Reading the interface of a minibinder for a DUF4431 protein

The target was a DUF4431 domain-containing protein from the Telluria group, possibly just one domain of it. Its site consisted mostly of loops bearing aromatic and acidic side chains.

Target sequence: MRKFMRVLIVGLFCLCTSAKSSELSDVSMVQLISNPQQYDGKPIRLIAFLNLEFEGNALYLHREDFDKSILSNAVWISLDDQQLRASRKLSKGYVLVEGIFNAKDRGHFGMFSGSIERVTRLQSWERKKK

Starting binder, 92 residues: NEKEKIIEEIIEFLREVRKKYKGKEPPEEIVNAARELLKQMDEKGLKDYLEMLKEIYEEGGIEGLKELYEKFKEKAEKGWPKYIYAPLEILQ

Co-folded model of the target and the binder:
Amino acid sequence: MRKFMRVLIVGLFCLCTSAKSSELSDVSMVQLISNPQQYDGKPIRLIAFLNLEFEGNALYLHREDFDKSILSNAVWISLDDQQLRASRKLSKGYVLVEGIFNAKDRGHFGMFSGSIERVTRLQSWERKKK
Amino acid sequence: NEKEKIIEEIIEFLREVRKKYKGKEPPEEIVNAARELLKQMDEKGLKDYLEMLKEIYEEGGIEGLKELYEKFKEKAEKGWPKYIYAPLEILQ
Repeated sequence: MRKFMRVLIVGLFCLCTSAKSSELSDVSMVQLISNPQQYDGKPIRLIAFLNLEFEGNALYLHREDFDKSILSNAVWISLDDQQLRASRKLSKGYVLVEGIFNAKDRGHFGMFSGSIERVTRLQSWERKKK
Repeated sequence: NEKEKIIEEIIEFLREVRKKYKGKEPPEEIVNAARELLKQMDEKGLKDYLEMLKEIYEEGGIEGLKELYEKFKEKAEKGWPKYIYAPLEILQ
């Protein structure tokens, strides 16, 4: 009797603690580019190479995809003026991004493979070693 | 359809600018090339493109559009699509 009741109490407690951050999907650029409809409208987190420029604010699969202008391996990133000012120094570096993926918005002039909008997190993912 | 309407609005805008500054219509072959390349954009891309052209022209006139042309041509030499700069050939 007593051991059975203790097991039930522990079981219920474990179920109550499982509810954090499960809504946000950790993804790669490969997943977004290859299966965009699966992530359309969903909150996502990824690591990618950021470049900010006139009509070309984008996240790339790799640095070399930016260097070689492989725009199909990139997605647009929608940033307001405040976010742009705050993130300018992150350009040409790897970043962690959290936001909503939009598979139907290919960015400015349709050059990219989708967009990330309503960005809630954008921070350096560079190795700080020197 | 809606894309075709926006494409023709872009072309008409550029024709009117060219006519104002050069006094002559562009060669039809350049217009036709622009029209075909613009079909590669989606509807939202075409709307964004037209709005950008109008804003740049309002701010800097023909010189603003010439600077845009050179910037986009440089990007295209580095791998950006031709459809971003080729319509601006209408102004040449």

One side of the site included the target's Glu53, Phe54, Glu55, Ser69 and Leu71, the other Asp105, His108, Phe109 and Met111. All structures and binding outcomes here were predicted, not measured. Each variant was built on the baseline, the best design up to that point.

The first variant combined W80K and Y83A. The binder's Trp80 lay against the target's Glu53, Gly56, Leu71 and Met111, while Tyr83 touched Met111 and hydrogen-bonded to the Phe109 backbone. Against the baseline, it ranked far lower for predicted binding. No reliable pose emerged, perhaps because too much aromatic surface had gone at once.

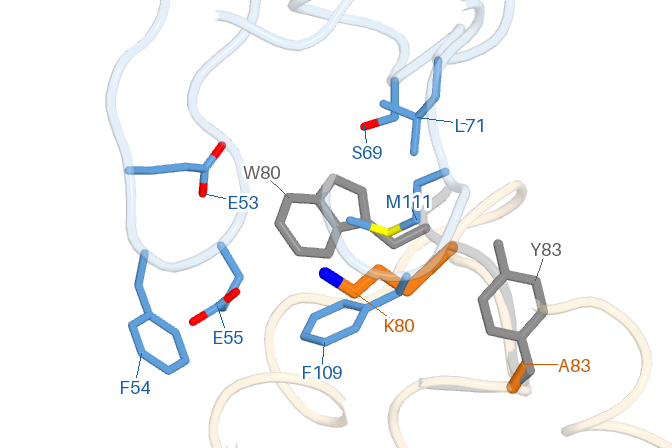
W80K and Y83A overlaid on the baseline pose near target Glu53, Leu71, Phe109 and Met111, with old side chains gray, new ones orange and target residues blue. The close-ups each come from a single predicted structure, whose polar contacts are dashed; a bond that most other predictions lack is treated as absent in the text.

K78E reversed the charge of a helix 4 lysine that made a backbone hydrogen bond with target Ser69. The model expected binding to hold, and the baseline stayed. The bond survived, as suited a contact that needed no particular side chain.

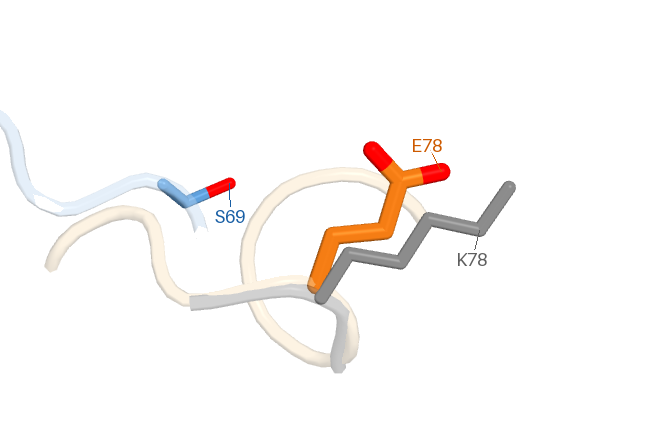
K78E beside target Ser69.

I84T altered a helix 5 isoleucine resting on target Phe109. It seemed to leave predicted affinity about where it was, and was not adopted. Threonine only grazed Phe109 and Met111, so close packing here appeared dispensable.

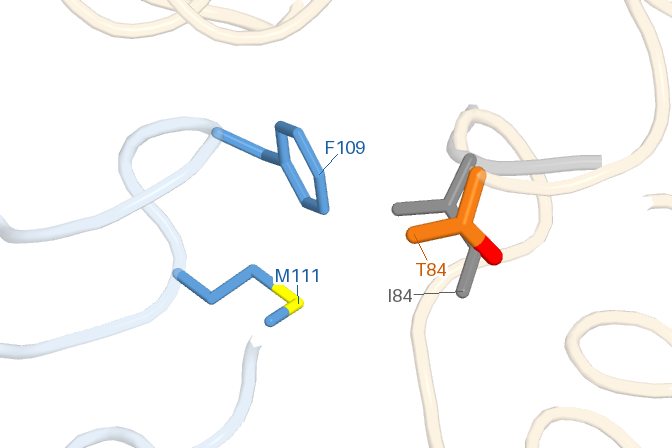
I84T with target Phe109 and Met111.

K75A shortened the helix 4 lysine that formed a salt bridge with target Glu53. This variant ranked below the baseline for computed binding. Alanine made no lasting contact, suggesting that the charge pair had been useful.

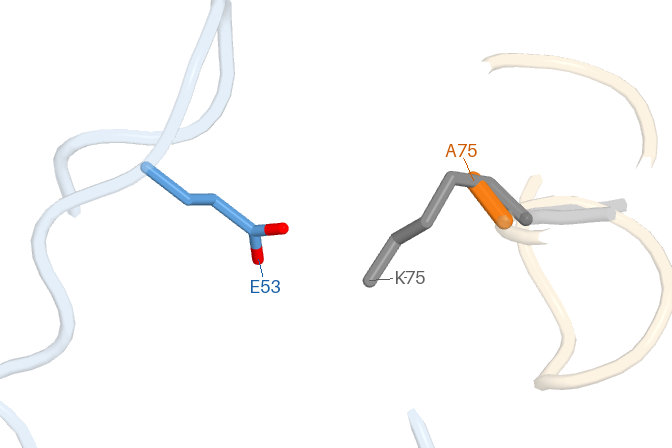
K75A opposite target Glu53.

G79Y and W80L changed a loop glycine that brushed target Ser69 and the tryptophan beside it. Binding was expected to fall sharply. The model found no convincing pose. Leucine may have been too small to replace the indole, or the loop may have needed glycine's flexibility.

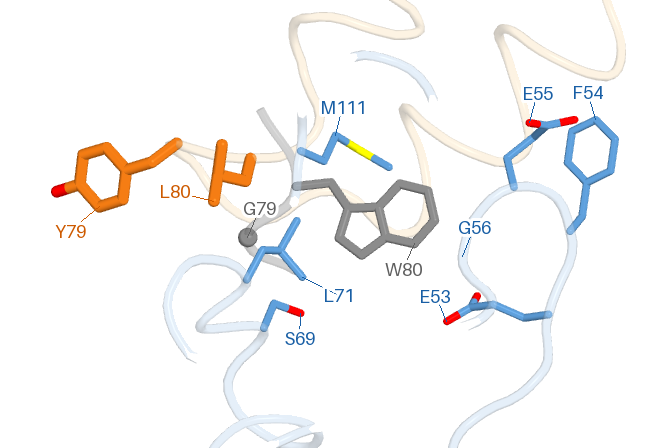
G79Y and W80L overlaid on the baseline pose near target Glu53, Ser69, Leu71 and Met111.

D48H replaced a helix 3 aspartate lying against target Phe109. Predicted affinity came out higher, and this became the baseline. Histidine kept that contact while touching and hydrogen-bonding to target Glu55 and His108. Its polar ring probably suited this mixed surface better than a carboxylate near Glu55.

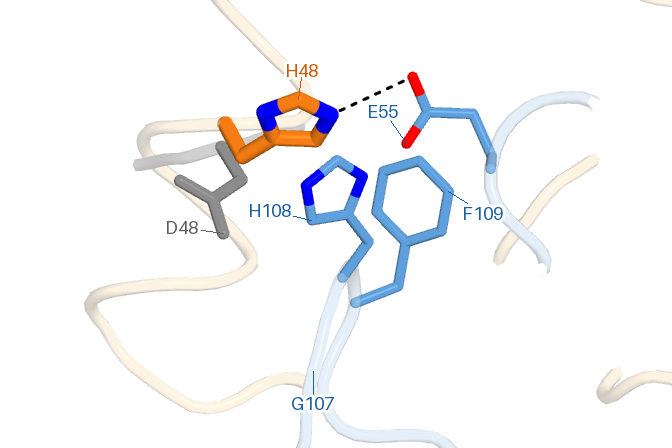
D48H among target Glu55, His108 and Phe109.

K71Y came with Y83F. The binder's Lys71 had skimmed target Phe54, and Tyr83 both touched Phe109 and bonded to its backbone. The pair ranked above the baseline for predicted binding and was carried forward. Tyr71 settled against Phe54, hydrogen-bonding to its backbone and to Glu53. Phe83 still touched Phe109 but lost the bond, and the binder's Phe72 drew away from Phe109. The new tyrosine contacts offered the likelier explanation, though neither mutation was tested alone.

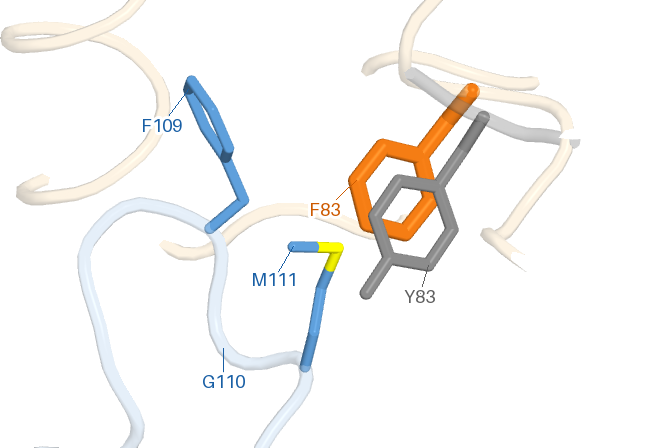
Y83F near target Phe109, Gly110 and Met111.

E36S changed a helix 2 glutamate with no persistent target contact. The model expected essentially unchanged binding, and the baseline stood. Serine made no contact either, consistent with a position outside the interface.

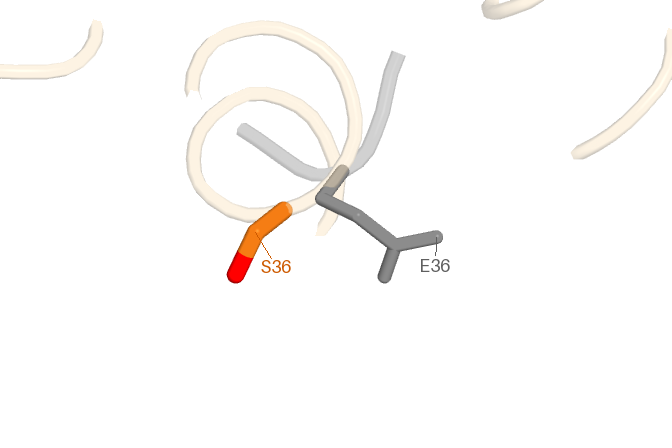
E36S, with no target residue close enough to draw.

G45D was paired with K78E. Gly45 in helix 3 lightly touched target His108 and Phe109, and Lys78 still had its backbone bond to Ser69. Predicted affinity rose, and both mutations entered the baseline. Asp45 lay against Phe109 and hydrogen-bonded to its backbone, while Glu78 kept the Ser69 bond. The binder's Trp80 gained contact with Glu55, and its Met52 and Phe83 left Phe109. Since K78E alone had been neutral earlier, the aspartate was probably responsible.

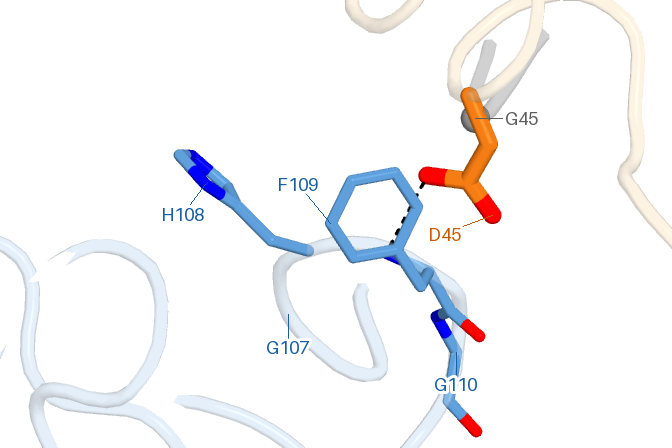
G45D beside the target loop from Gly107 to Gly110.

Y49R exchanged a helix 3 tyrosine that leaned on target Phe109. It ranked far beneath the baseline for modelled binding. Arginine scarcely reached Phe109, and although the binder's Phe72 regained that ring, His48 lost it and Asp45 lost its backbone bond. The tyrosine had apparently helped seat Phe109 for its neighbors.

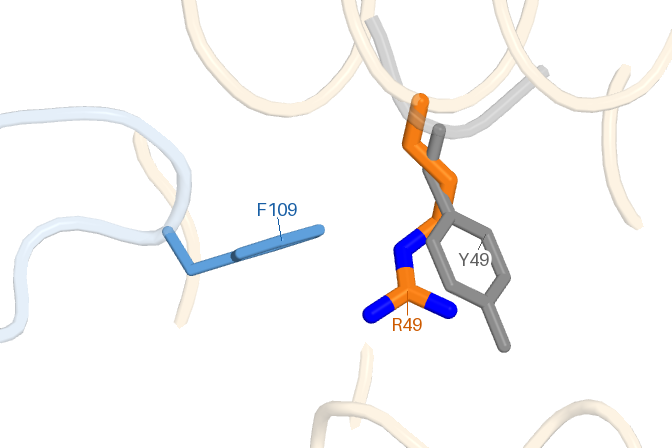
Y49R next to target Phe109.

F72Y and W80N altered the binder's Phe72, which met target Phe54 and Glu55, and Trp80, which spanned Glu53, Glu55, Gly56, Leu71 and Met111. The model expected a steep fall in binding. Again no pose was trustworthy. Every replacement of Trp80 had ended this way, implicating its broad ring, though each had come with another mutation.

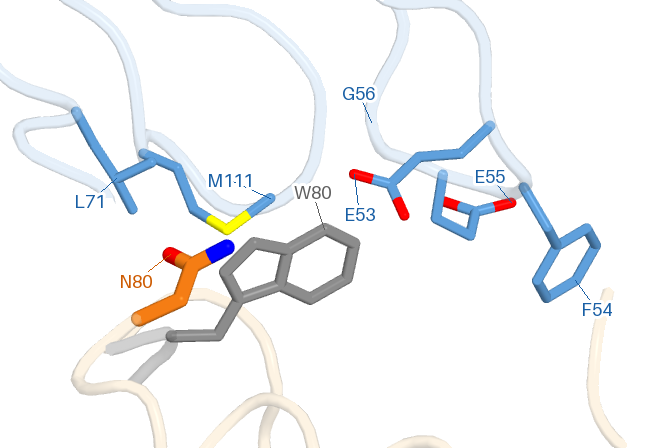
W80N overlaid on the baseline pose near target Glu53, Glu55, Leu71 and Met111.

M41F and F72M swapped residue types between the binder's loop methionine on target Phe109 and its phenylalanine on Phe54 and Glu55. Predicted affinity ended up much lower. Phe41 still touched Phe109, but Met72 retained only Glu55. Losing the aromatic contact with Phe54 was a plausible cause, as was crowding at position 41.

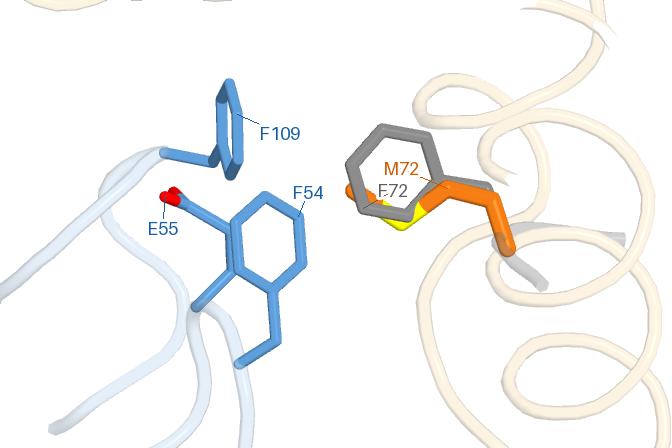
F72M with target Phe54, Glu55 and Phe109.

M52E put an acid in place of a helix 3 methionine touching target Phe54 and Glu55. The variant placed below the baseline for predicted binding. Glutamate still reached Phe54 but brought its charge close to Glu55, where repulsion was likely.

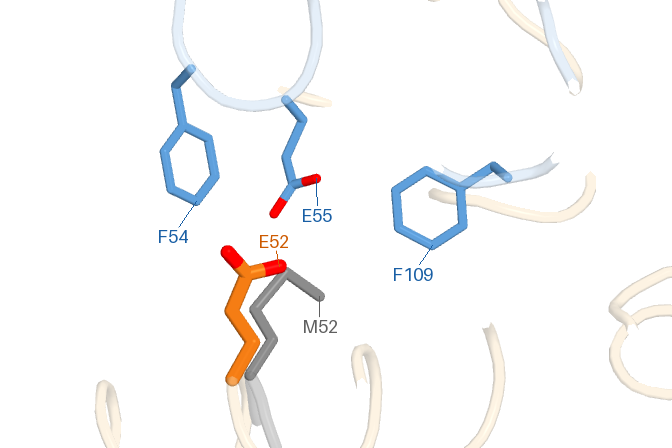
M52E near target Phe54, Glu55 and Phe109.

H48E and I84A changed the histidine bonded to target Glu55 and His108 and the isoleucine against Phe109. Binding was expected to drop substantially. Glu48 merely brushed His108, Ala84 hardly met Phe109, and Asp45 lost its backbone bond, though Phe72 regained Phe109. Given the earlier tolerance of threonine at 84, I suspected mainly the loss of histidine.

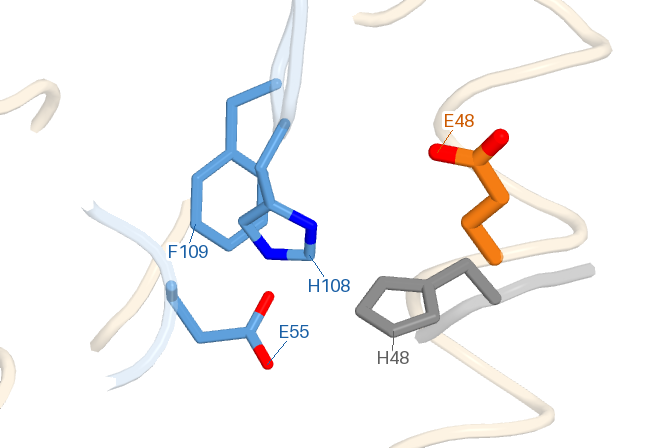
H48E among target Glu55, His108 and Phe109.

Y71L and E78R replaced the tyrosine engaging target Glu53 and Phe54 and the glutamate with a backbone bond to Ser69. They left computed affinity lower. The binder's new leucine touched Phe54 without hydrogen bonding, while Arg78 kept the Ser69 bond and added a salt bridge to Glu53. Nearby binder residues shifted, with Lys75 bonding to the Phe54 backbone, Met52 and Phe72 reaching Phe109, and Trp80 leaving Glu55. The gains apparently did not offset the lost tyrosine bonds.

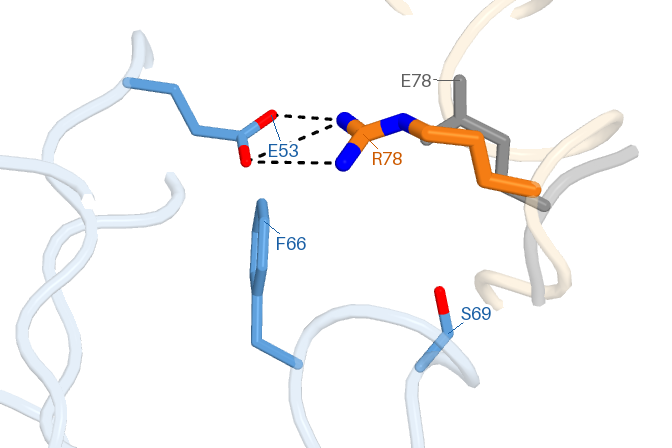
E78R with target Glu53, Phe66 and Ser69.

H48F substituted a nonpolar ring for the histidine that contacted target Glu55, His108 and Phe109. It ranked well below the baseline, a large predicted loss in binding. Phenylalanine touched the same residues but made no hydrogen bonds, while Asp45 lost its bond and Met52 left Glu55. This argued that histidine's nitrogens mattered beyond its shape.

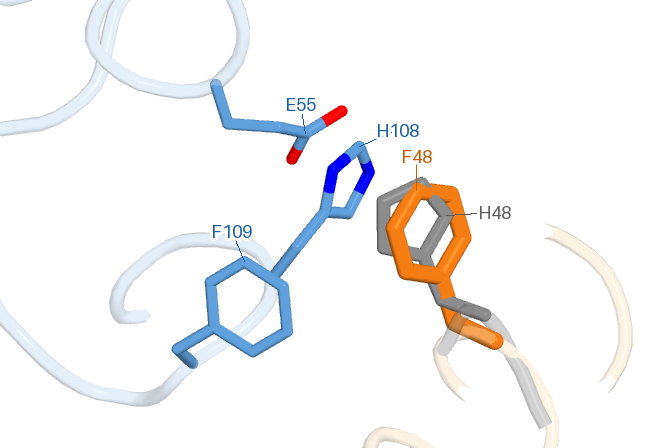
H48F against target Glu55, His108 and Phe109.

M41L and I84Q changed two binder residues adjoining target Phe109. The model expected binding to fall markedly. Both replacements still touched Phe109, so the contacts did not explain the result.

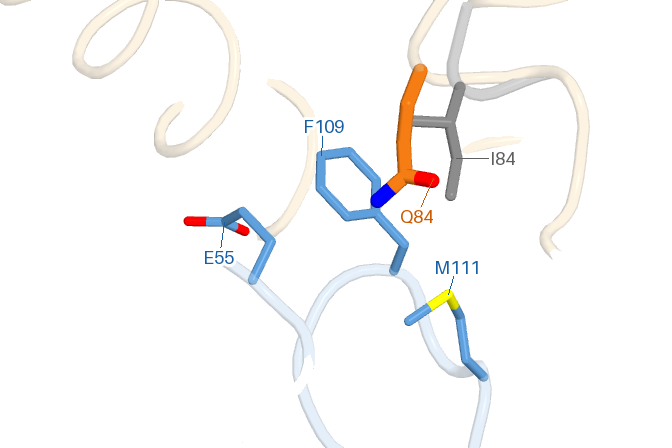
I84Q near target Glu55, Phe109 and Met111.

H48L and Y71R replaced the binder's hydrogen-bonding rings facing target Glu55 and His108, and Glu53 and Phe54, respectively. Predicted affinity was left far lower. Leu48 touched His108 and Phe109 without bonding, and Arg71 only skimmed Phe54. Met52 regained Phe109 and Trp80 lost Glu55. The missing hydrogen bonds probably mattered, though the cost could not be apportioned.

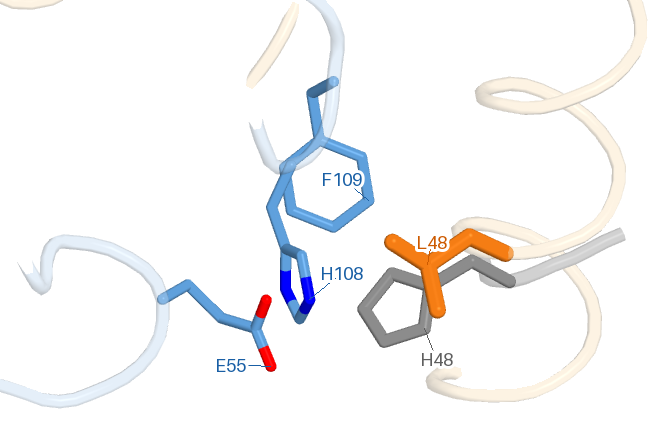
H48L with target Glu55, His108 and Phe109.

Y49I put a branched aliphatic side chain where the binder's tyrosine met target Phe109. It ranked lower than the baseline for predicted binding. Isoleucine kept the contact, and Phe72 reached Phe109 as Met41 lost it. A hydrophobic group seemed to serve better than arginine, but less well than the aromatic ring.

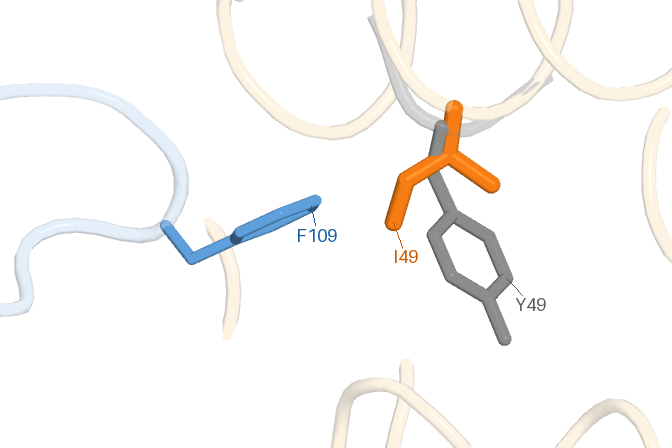
Y49I beside target Phe109.

The best design therefore carried G45D, D48H, K71Y, K78E and Y83F. It had a confidently modelled interface and ranked far above the start for predicted binding.

Final sequence: NEKEKIIEEIIEFLREVRKKYKGKEPPEEIVNAARELLKQMDEKDLKHYLEMLKEIYEEGGIEGLKELYEYFKEKAEEGWPKFIYAPLEILQ

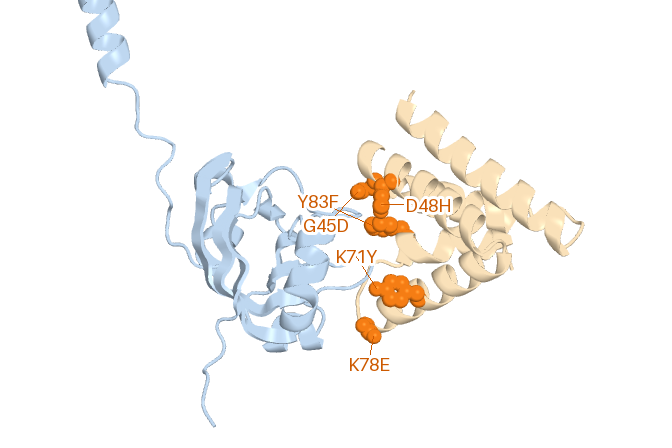
The final complex, with the target pale blue, the binder pale orange and side chains differing from the start as orange spheres.

The predictions favored a binder that surrounded the target's Phe109 and Phe54 while hydrogen-bonding to the polar groups beside them. Around Phe109, that meant an aromatic Tyr49, an Asp45 reaching the backbone, and His48 linking target Glu55 and His108. Around Phe54, it meant Tyr71 and Phe72, with uncharged Met52 beside Glu55 and positive Lys75 paired with Glu53. The binder's broad Trp80 and its Met41 also looked worth keeping, on evidence from paired mutations only. Positions 36 and 78 appeared more forgiving, and 84 tolerated threonine. The predictions counted against an acid at 52, acidic or purely nonpolar residues at 48, arginine at 49, and smaller side chains at 75 or 80.